The site on this DUF493 domain-containing protein from a Bacteroidota bacterium posed a mixed chemical problem. Aromatic and aliphatic side chains lay among several lysines, so a binder had to cover greasy surface while accommodating the positive charges beside it. The binder here was a nanobody. All the structures and binding outcomes below came from a model, and none was measured in an experiment.

Target sequence: MTKNNGSNGKSNLFKKQGPSQPVDMQGQNLKFPVTFNLKAVMTGTRFDDDNKQDIVSVFMKLDIAYTYLDKKISKNGTYTSFTYKVTLGSKNQMYKMYEELRTIENLKFAL

Starting nanobody: QVQLQESGGGLVQAGGSLRLSCTASGRTLEDYAFGWFRQAPGKEREFVATVLWIIDDTDYADSVKGRFTISRDNAKNTVYLQMNSLKPEDTAVYYCAALRMSPTSIGFEFPYWGQGTQVTVSS

Here is the predicted structure of the unmutated complex.
């Protein structure tokens, strides 16, 4: 990993704001149940149905209610975003969902 | 990895419009999701809008759909929130936030935040 983007990996603004800054706003105010549009960003050359099956398997394993909405493909075709409307019943279920999603080999991230 | 600076807040009459700006630094903004969040007095922070930079995929809270538009300008490294048909309930501090895409990313847990800009909508 020789790519050095020097200034790249640092959040200078956040480091200088002090302890009462918005960094504590990470997900702490969610009220459950929550329904939102989950976006799973995938890479690689697998068929859409295979990618969707991997995502849906997480929902089924964790008993998460879901509805497929659409997909979008990046301009150069490198990424495909699959969007699901999901309902999460607890913060624990939310963290378990993201934990399971990141076991999917070609998932870049989910938001 | 990213520095965020917000601008464009202020006082506006109900029915009016404002555009918020969030200028981001860095040549690898493609690897980021950007979002707008807001917190009204006495209320919890809530999601407003997101955009995935590389794929230009947007999403909105139901309360702002059709009135707010998130967009980006690659040349200026700037994310915008165009707010139309403003209502008194839109009064809040608005925050720009960023999340680097990685397998460990968790939605609603954005590590990079701007300082916030006040939007006040008078009746």
């Amino acid at each position: 990993m020789t790519k050095n983007n020097g200034s790249n990996g640092k959040s200078n603004l956040f480091k200088k704001q002090g302890p009462s800054q918005p960094v504590d706003m990470q997900g702490q105010n969610l009220k459950f149940p929550v329904t939102f549009n989950l976006k799973a960003v995938m890479t690689g050359t697998r068929f859409d149905d295979d990618n969707k099956q991997d995502i849906v398997s997480v929902f089924m394993k964790l008993d998460i209610a879901y509805t497929y909405l659409d997909k979008k493909i990046s301009k150069n075709g490198t990424y495909t975003s699959f969007t699901y409307k999901v309902t999460l019943g607890s913060k624990n279920q939310m963290y378990k969902m993201y934990e399971e999603l990141r076991t999917i080999e070609n998932l870049k991230f989910a938001l | 990895q990213v520095q965020l600076q917000e601008s464009g807040g202020g006082l506006v009459q109900a029915g009016g419009s404002l555009r918020l700006s969030c200028t981001a630094s860095g040549r690898t903004l493609e690897d980021y999701a950007f979002g707008w969040f807001r917190q009204a007095p006495g209320k919890e922070r809530e999601f407003v809008a997101t955009v995935l930079w590389i794929i230009d995929d947007t999403d909105y809270a139901d309360s702002v759909k059709g009135r707010f538009t998130i967009s980006r300008d690659n040349a200026k490294n700037t994310v915008y929130l165009q707010m139309n048909s403003l209502k008194p309930e839109d009064t809040a501090v608005y925050y720009c936030a960023a999340l680097r895409m990685s397998p460990t990313s968790i939605g609603f847990e954005f590590p990079y935040w701007g300082q916030g800009t006040q939007v006040t909508v008078s009746s």

Numbering runs sequentially along each chain and follows no antibody scheme. Target residues are marked as such, and all others belong to the nanobody. Each mutant was built on the best design so far, the incumbent, and compared with it.

The first swap was Y112R, at a CDR3 tyrosine with no steady hold on the target. Predicted binding was unchanged. The arginine found no lasting partner either, which suggested that this position lay outside the working interface.

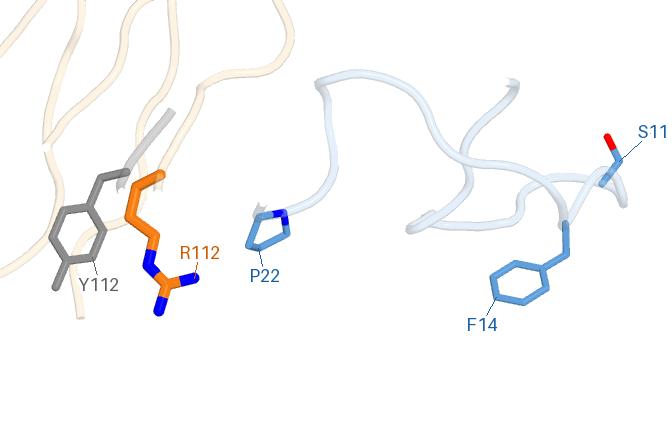
Y112R is shown with target Ser11, Phe14 and Pro22, with the old side chain in gray, the new one in orange and target residues in blue. Dashes in these pictures mark polar contacts in a single prediction; the text follows the consensus of the predictions, so the two can differ.

S105R replaced a CDR3 serine that only grazed target Tyr98. The complex was predicted to be about as stable as before. Arg105 merely brushed target Ala110, so its extra length and charge apparently went unused.

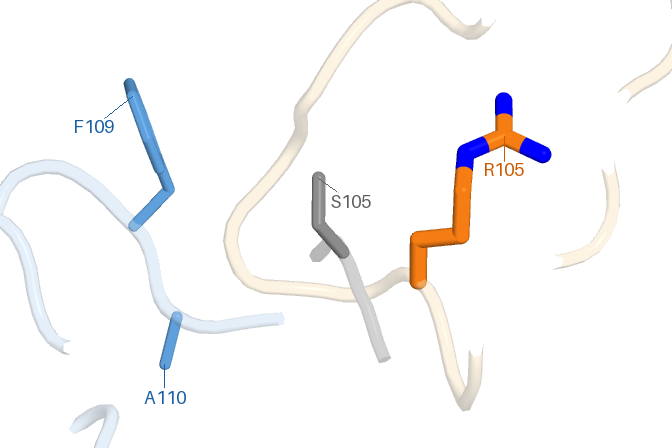
S105R is shown with target Phe109 and Ala110.

In CDR1, A33D changed an alanine that lightly touched target Leu111. This was predicted to destabilize the complex. The model could not place the mutant with confidence, but a carboxylate beside that leucine would plausibly lose water without gaining a partner.

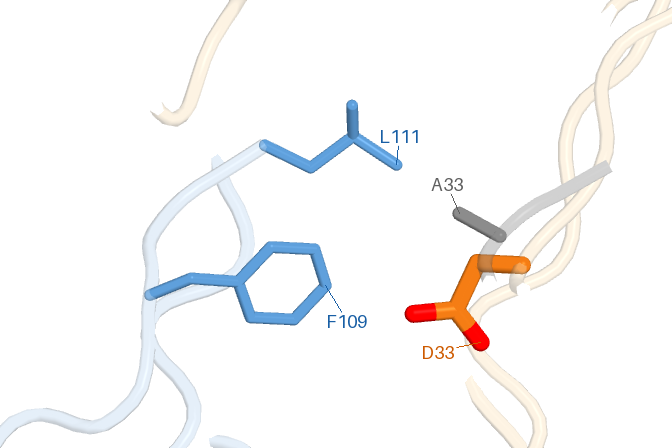
A33D is laid onto the earlier design's pose, with target Phe109 and Leu111.

Y112S returned to the unengaged CDR3 tyrosine. Again, predicted binding stayed level. Serine made no steady contact, although the shifted pose added a salt bridge from Asp31 to target Lys108. With large and small replacements both tolerated, this side chain seemed to matter little, and the starting design remained the incumbent.

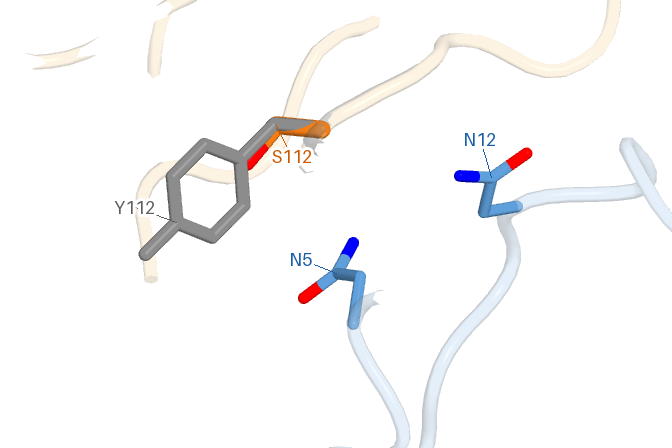
Y112S is shown with target Asn5 and Asn12, the old binder laid onto the new pose.

The next mutant combined I55V and F108L. In CDR2, Ile55 had rested against target Ile73, Ser74, Tyr79, Thr80 and Ser81, while Phe108 in CDR3 had leaned on target Phe36. The pair was predicted to stabilize the complex, and this mutant became the incumbent. Val55 lay against target Lys72, Ser74, Tyr79 and Ser81. Leu108 reached target Leu30 and Met94 as well as Phe36, and its backbone hydrogen-bonded to target Tyr98. Salt bridges also formed from framework Glu44 to target Lys31 and from Asp59 to target Lys39. Leucine may have settled into the hydrophobic patch more easily than a rigid ring, but neither swap was tested alone.

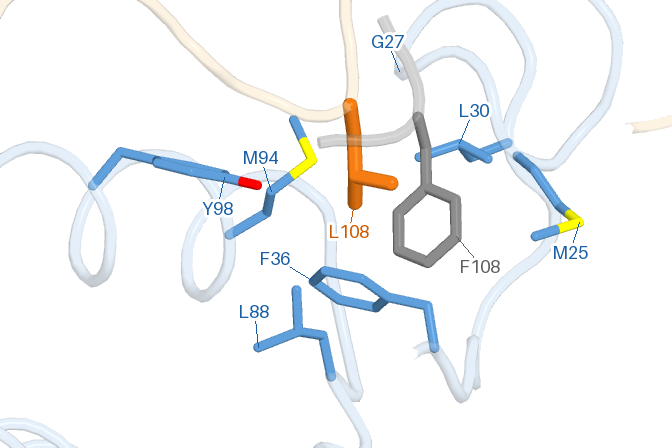
F108L is shown with target residues including Leu30, Phe36, Met94 and Tyr98.

D59W and F110T came together, altering the CDR2 aspartate paired with target Lys39 and a CDR3 phenylalanine that lay against target Leu111. Predicted binding fell sharply. In a different pose, Trp59 touched target Lys39 and Leu111 but could form no salt bridge, and Thr110 only skimmed target Asn5. Losing the charge pair, the aromatic packing or both could have been responsible.

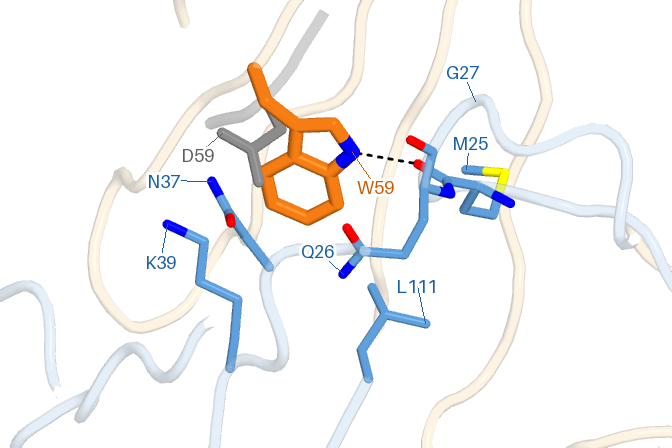
D59W is shown with target residues including Asn37, Lys39 and Leu111.

Another double, L52E with V55H, fell within CDR2. Leu52 had contacted target Lys39, Phe109 and Leu111, and Val55 had sat against target Lys72, Ser74, Tyr79 and Ser81. The model predicted a much less stable complex. No reliable pose emerged. Glutamate might have reached the lysine, but probably at the price of burying charge against hydrophobic residues, and histidine may have crowded its own site. Their effects could not be separated.

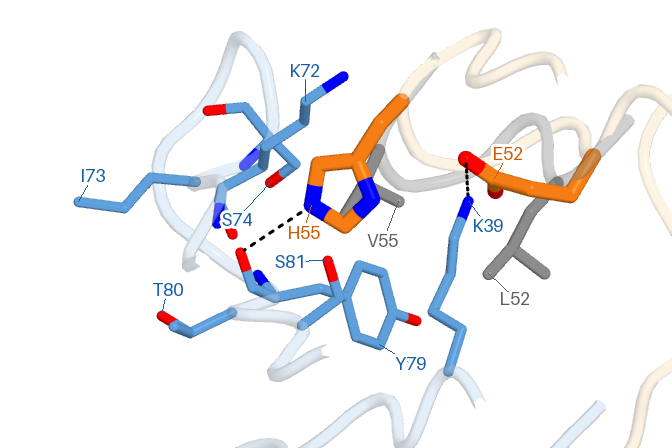
V55H and L52E are shown with target residues including Lys39, Lys72, Ser74, Tyr79 and Ser81.

G107P altered a CDR3 glycine whose backbone hydrogen-bonded to target Tyr98. Predicted binding was reduced. Proline packed against target Tyr98 and Leu111, but the backbone bonds to that tyrosine from both positions 107 and 108 disappeared. Proline has no amide hydrogen and restricts backbone angles, so it likely disturbed a loop shape that glycine allowed.

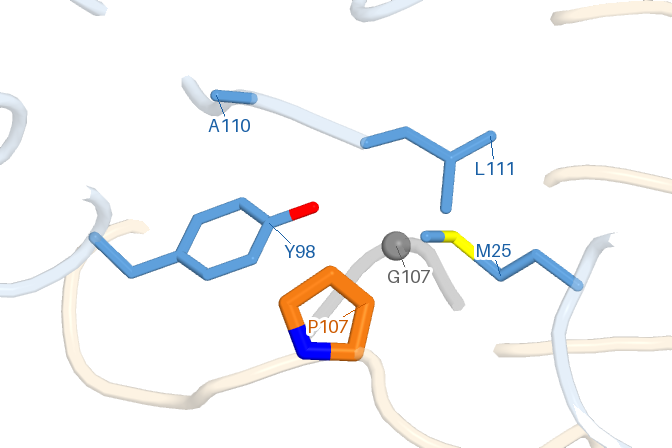
G107P is shown with target Met25, Tyr98, Ala110 and Leu111.

I54Y was paired with P111W. Ile54 in CDR2 had packed against target Tyr79, whereas Pro111 in CDR3 had no steady contact. Together they were predicted to destabilize the complex severely. Tyr54 added contacts with target Lys108 and Phe109, and Trp111 reached target Met25. However, Leu108 lost its bond to target Tyr98 and Phe110 left target Leu111. One or both rings may have gained contacts by displacing more useful ones.

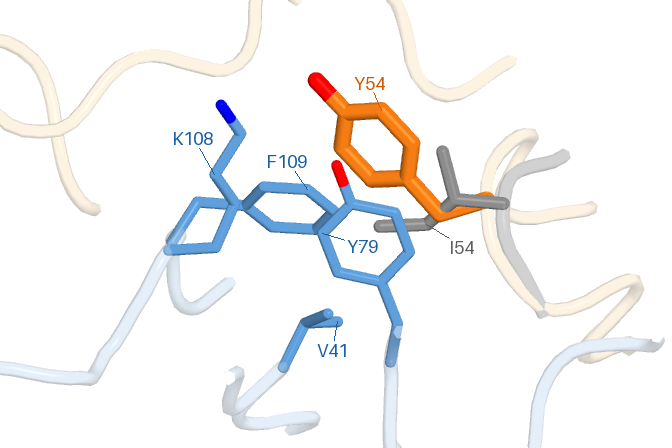
I54Y is shown with target Val41, Tyr79, Lys108 and Phe109.

I106P changed the CDR3 isoleucine that rested on Tyr95 and Tyr98 of a target helix. The mutant was predicted to bind more weakly. Pro106 held neither tyrosine, and the salt bridge from Asp59 to target Lys39 also broke. Proline probably lacked the reach, or the backbone freedom, to cover those rings.

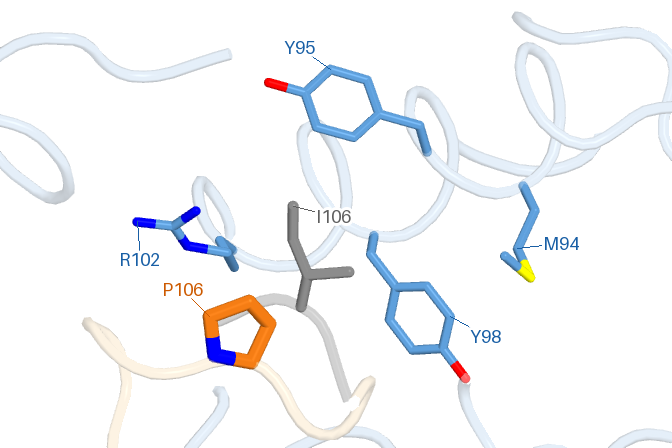
I106P is shown with target Met94, Tyr95, Tyr98 and Arg102.

I106R put a different side chain in place of the same tyrosine-packing isoleucine. Predicted binding was essentially unchanged, so the incumbent stayed. Arginine kept both contacts despite lying near the like charge of target Arg102. Its long aliphatic stem could presumably do the packing, which suggested that reach mattered more here than strict hydrophobicity.

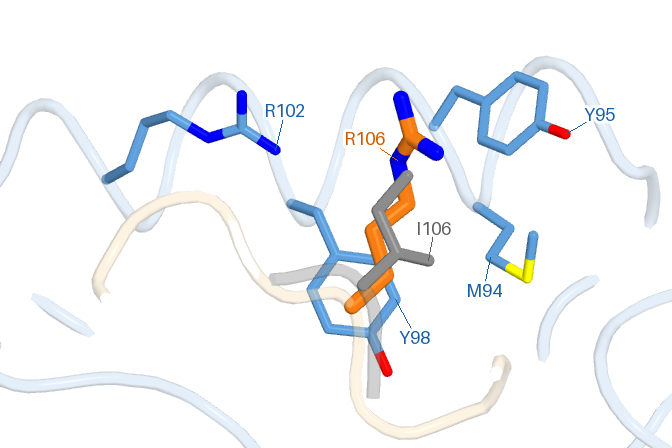
I106R is shown with target Met94, Tyr95, Tyr98 and Arg102.

D59E lengthened the CDR2 acid that paired with target Lys39. It made no appreciable difference to predicted binding. Glutamate preserved the salt bridge and hydrogen-bonded to target Asn37, so either acid appeared to serve.

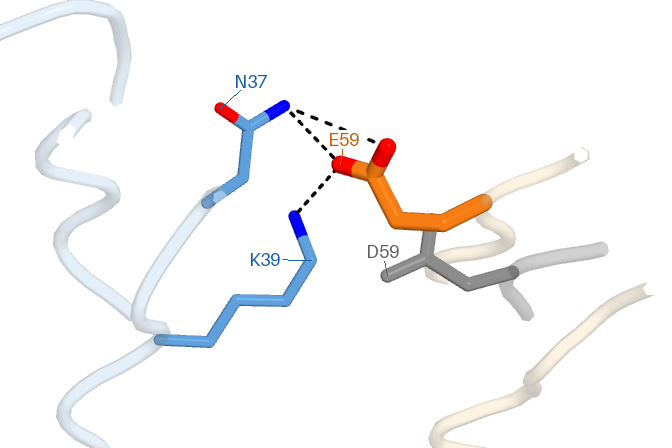
D59E is shown with target Asn37 and Lys39.

S102D and P111T were both in CDR3, where Ser102 had grazed target Lys108 and Phe109 and Pro111 had no regular partner. The predicted stability of the complex held steady. Asp102 stayed just as peripheral and formed no salt bridge, while Thr111 only brushed target Lys15. Placing an acid near a lysine was apparently not enough.

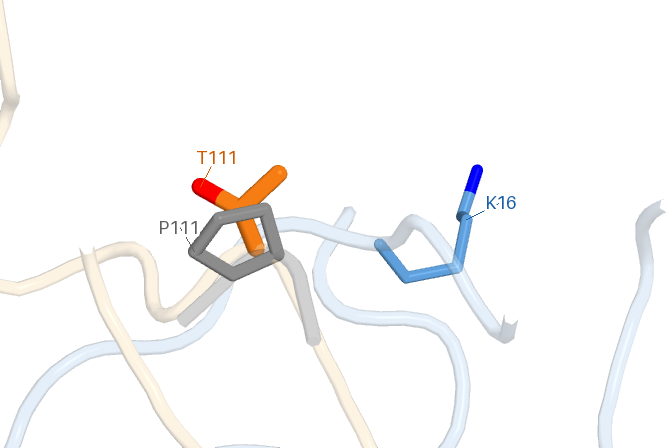
P111T is shown with target Lys16.

L52F replaced the CDR2 leucine nestled among target Lys39, Phe109 and Leu111. Predicted binding was greatly reduced, and the model found no convincing pose. Since phenylalanine is also hydrophobic, the likely problem was a ring too large and rigid for the space.

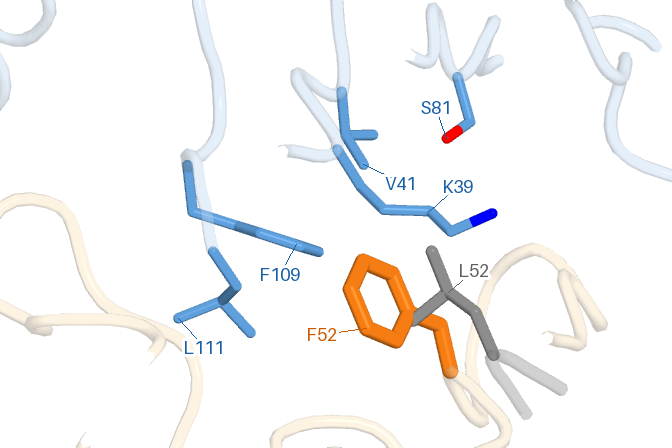
L52F is shown with target Lys39, Val41, Ser81, Phe109 and Leu111.

L99I changed a CDR3 leucine that, in the incumbent, made only glancing contact with target Leu111. Predicted binding improved, and the swap was carried forward. Ile99 packed against target Phe109, although Val55 drew away from target Lys72. Branching closer to the backbone probably put the same hydrophobic bulk where it could meet the ring.

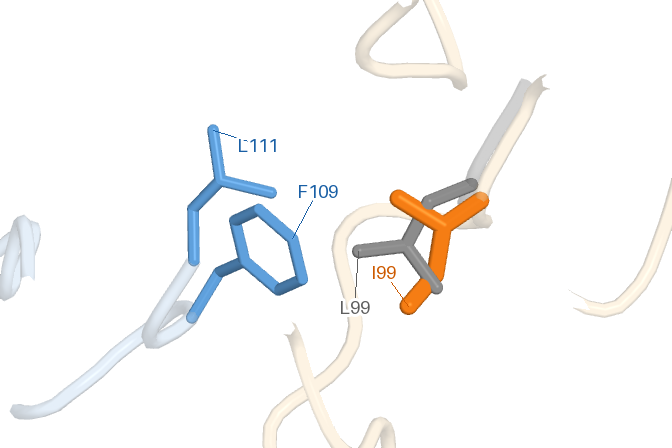
L99I is shown with target Phe109 and Leu111.

V55G removed the CDR2 side chain that now lay against target Ser74, Tyr79 and Ser81. The swap was predicted to destabilize the complex. Glycine only skimmed target Lys72, Ile73 and Ser74, and Leu52 lost contact with target Phe109. Valine had probably both filled a small space and steadied the loop.

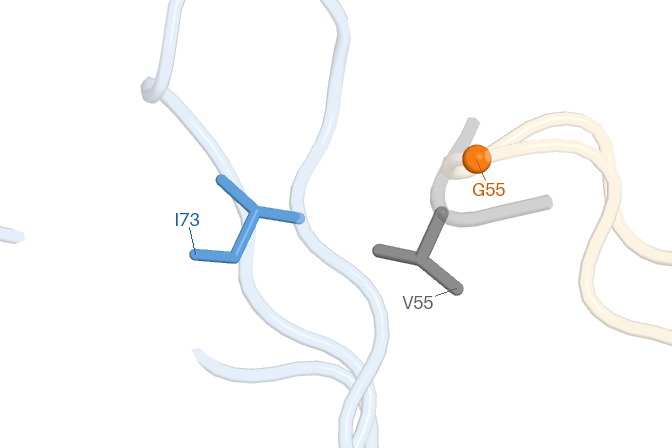
V55G is shown with target Ile73, the old binder laid onto the new pose.

L52I revisited the leucine touching target Lys39, Phe109 and Leu111. This swap was predicted to stabilize the complex, giving a new incumbent. Isoleucine kept all three partners and added target Val41, while Asp57 regained a hydrogen bond to target Ser81. Taken with the phenylalanine and glutamate mutants, this suggested a snug site suited to a medium aliphatic residue.

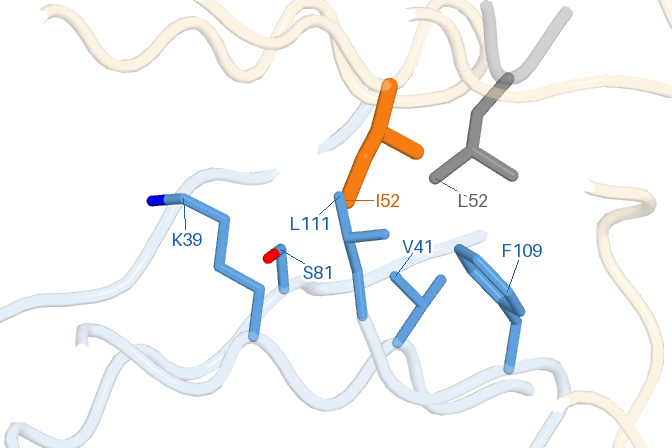
L52I is shown with target Lys39, Val41, Ser81, Phe109 and Leu111.

M101L replaced a CDR3 methionine that packed against target Phe109. Predicted binding dropped steeply, and the incumbent stood. Leucine still touched the ring, but Ile52 lost target Val41, Ile99 lost target Phe109 and Pro103 lost target Lys108. Unbranched, flexible methionine may have fitted among its neighbors in a way that branched leucine could not.

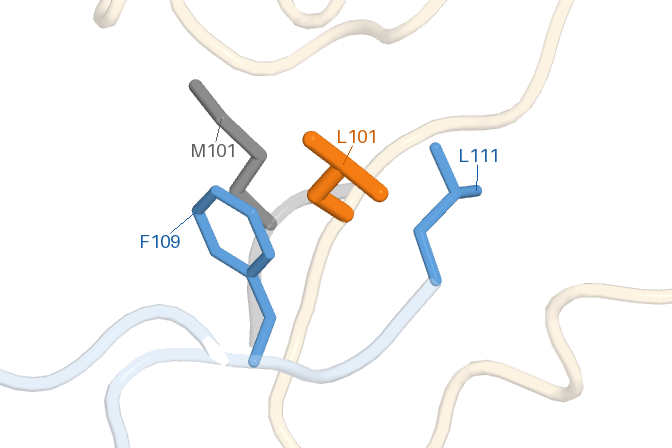
M101L is shown with target Phe109 and Leu111.

The best design overall carried L52I, I55V, L99I and F108L. It had a confidently modeled interface and was predicted to bind far better than the starting nanobody.

Final nanobody: QVQLQESGGGLVQAGGSLRLSCTASGRTLEDYAFGWFRQAPGKEREFVATVIWIVDDTDYADSVKGRFTISRDNAKNTVYLQMNSLKPEDTAVYYCAAIRMSPTSIGLEFPYWGQGTQVTVSS

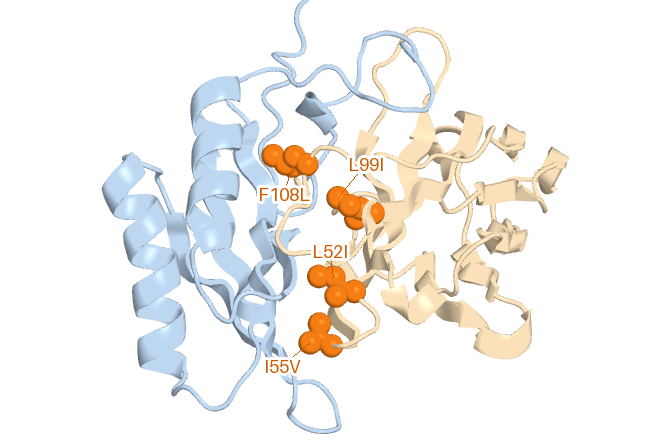
The final complex is shown with the target in pale blue, the binder in pale orange and the side chains that differ from the start as orange spheres.

Overall, the predictions favored closely fitted hydrophobic cover for target Phe109 and Leu111. That meant isoleucine at nanobody positions 52 and 99, methionine at 101 and a small nonpolar residue at 33, with Phe110 retained. Against the target helix, they favored a side chain at 106 long enough to reach target Tyr95 and Tyr98, along with a flexible Gly107. Leu108, beside target Phe36 and Met94, was favored together with Val55 near target Tyr79. Acids belonged where they actually paired with lysines: Asp57 with target Lys39 and Lys72, either acid at 59 with target Lys39, and Glu44 with target Lys31. Positions 105 and 112 tolerated the swaps tried there.

The predictions argued against a charge at 33, a ring at 52, glycine at 55, leucine at 101 and proline at 106 or 107. Mutants with bulky rings at 54, 59 or 111 also fared poorly, though only as double swaps. On this surface, the modeled gains came from small changes in the shape of side chains that were already hydrophobic.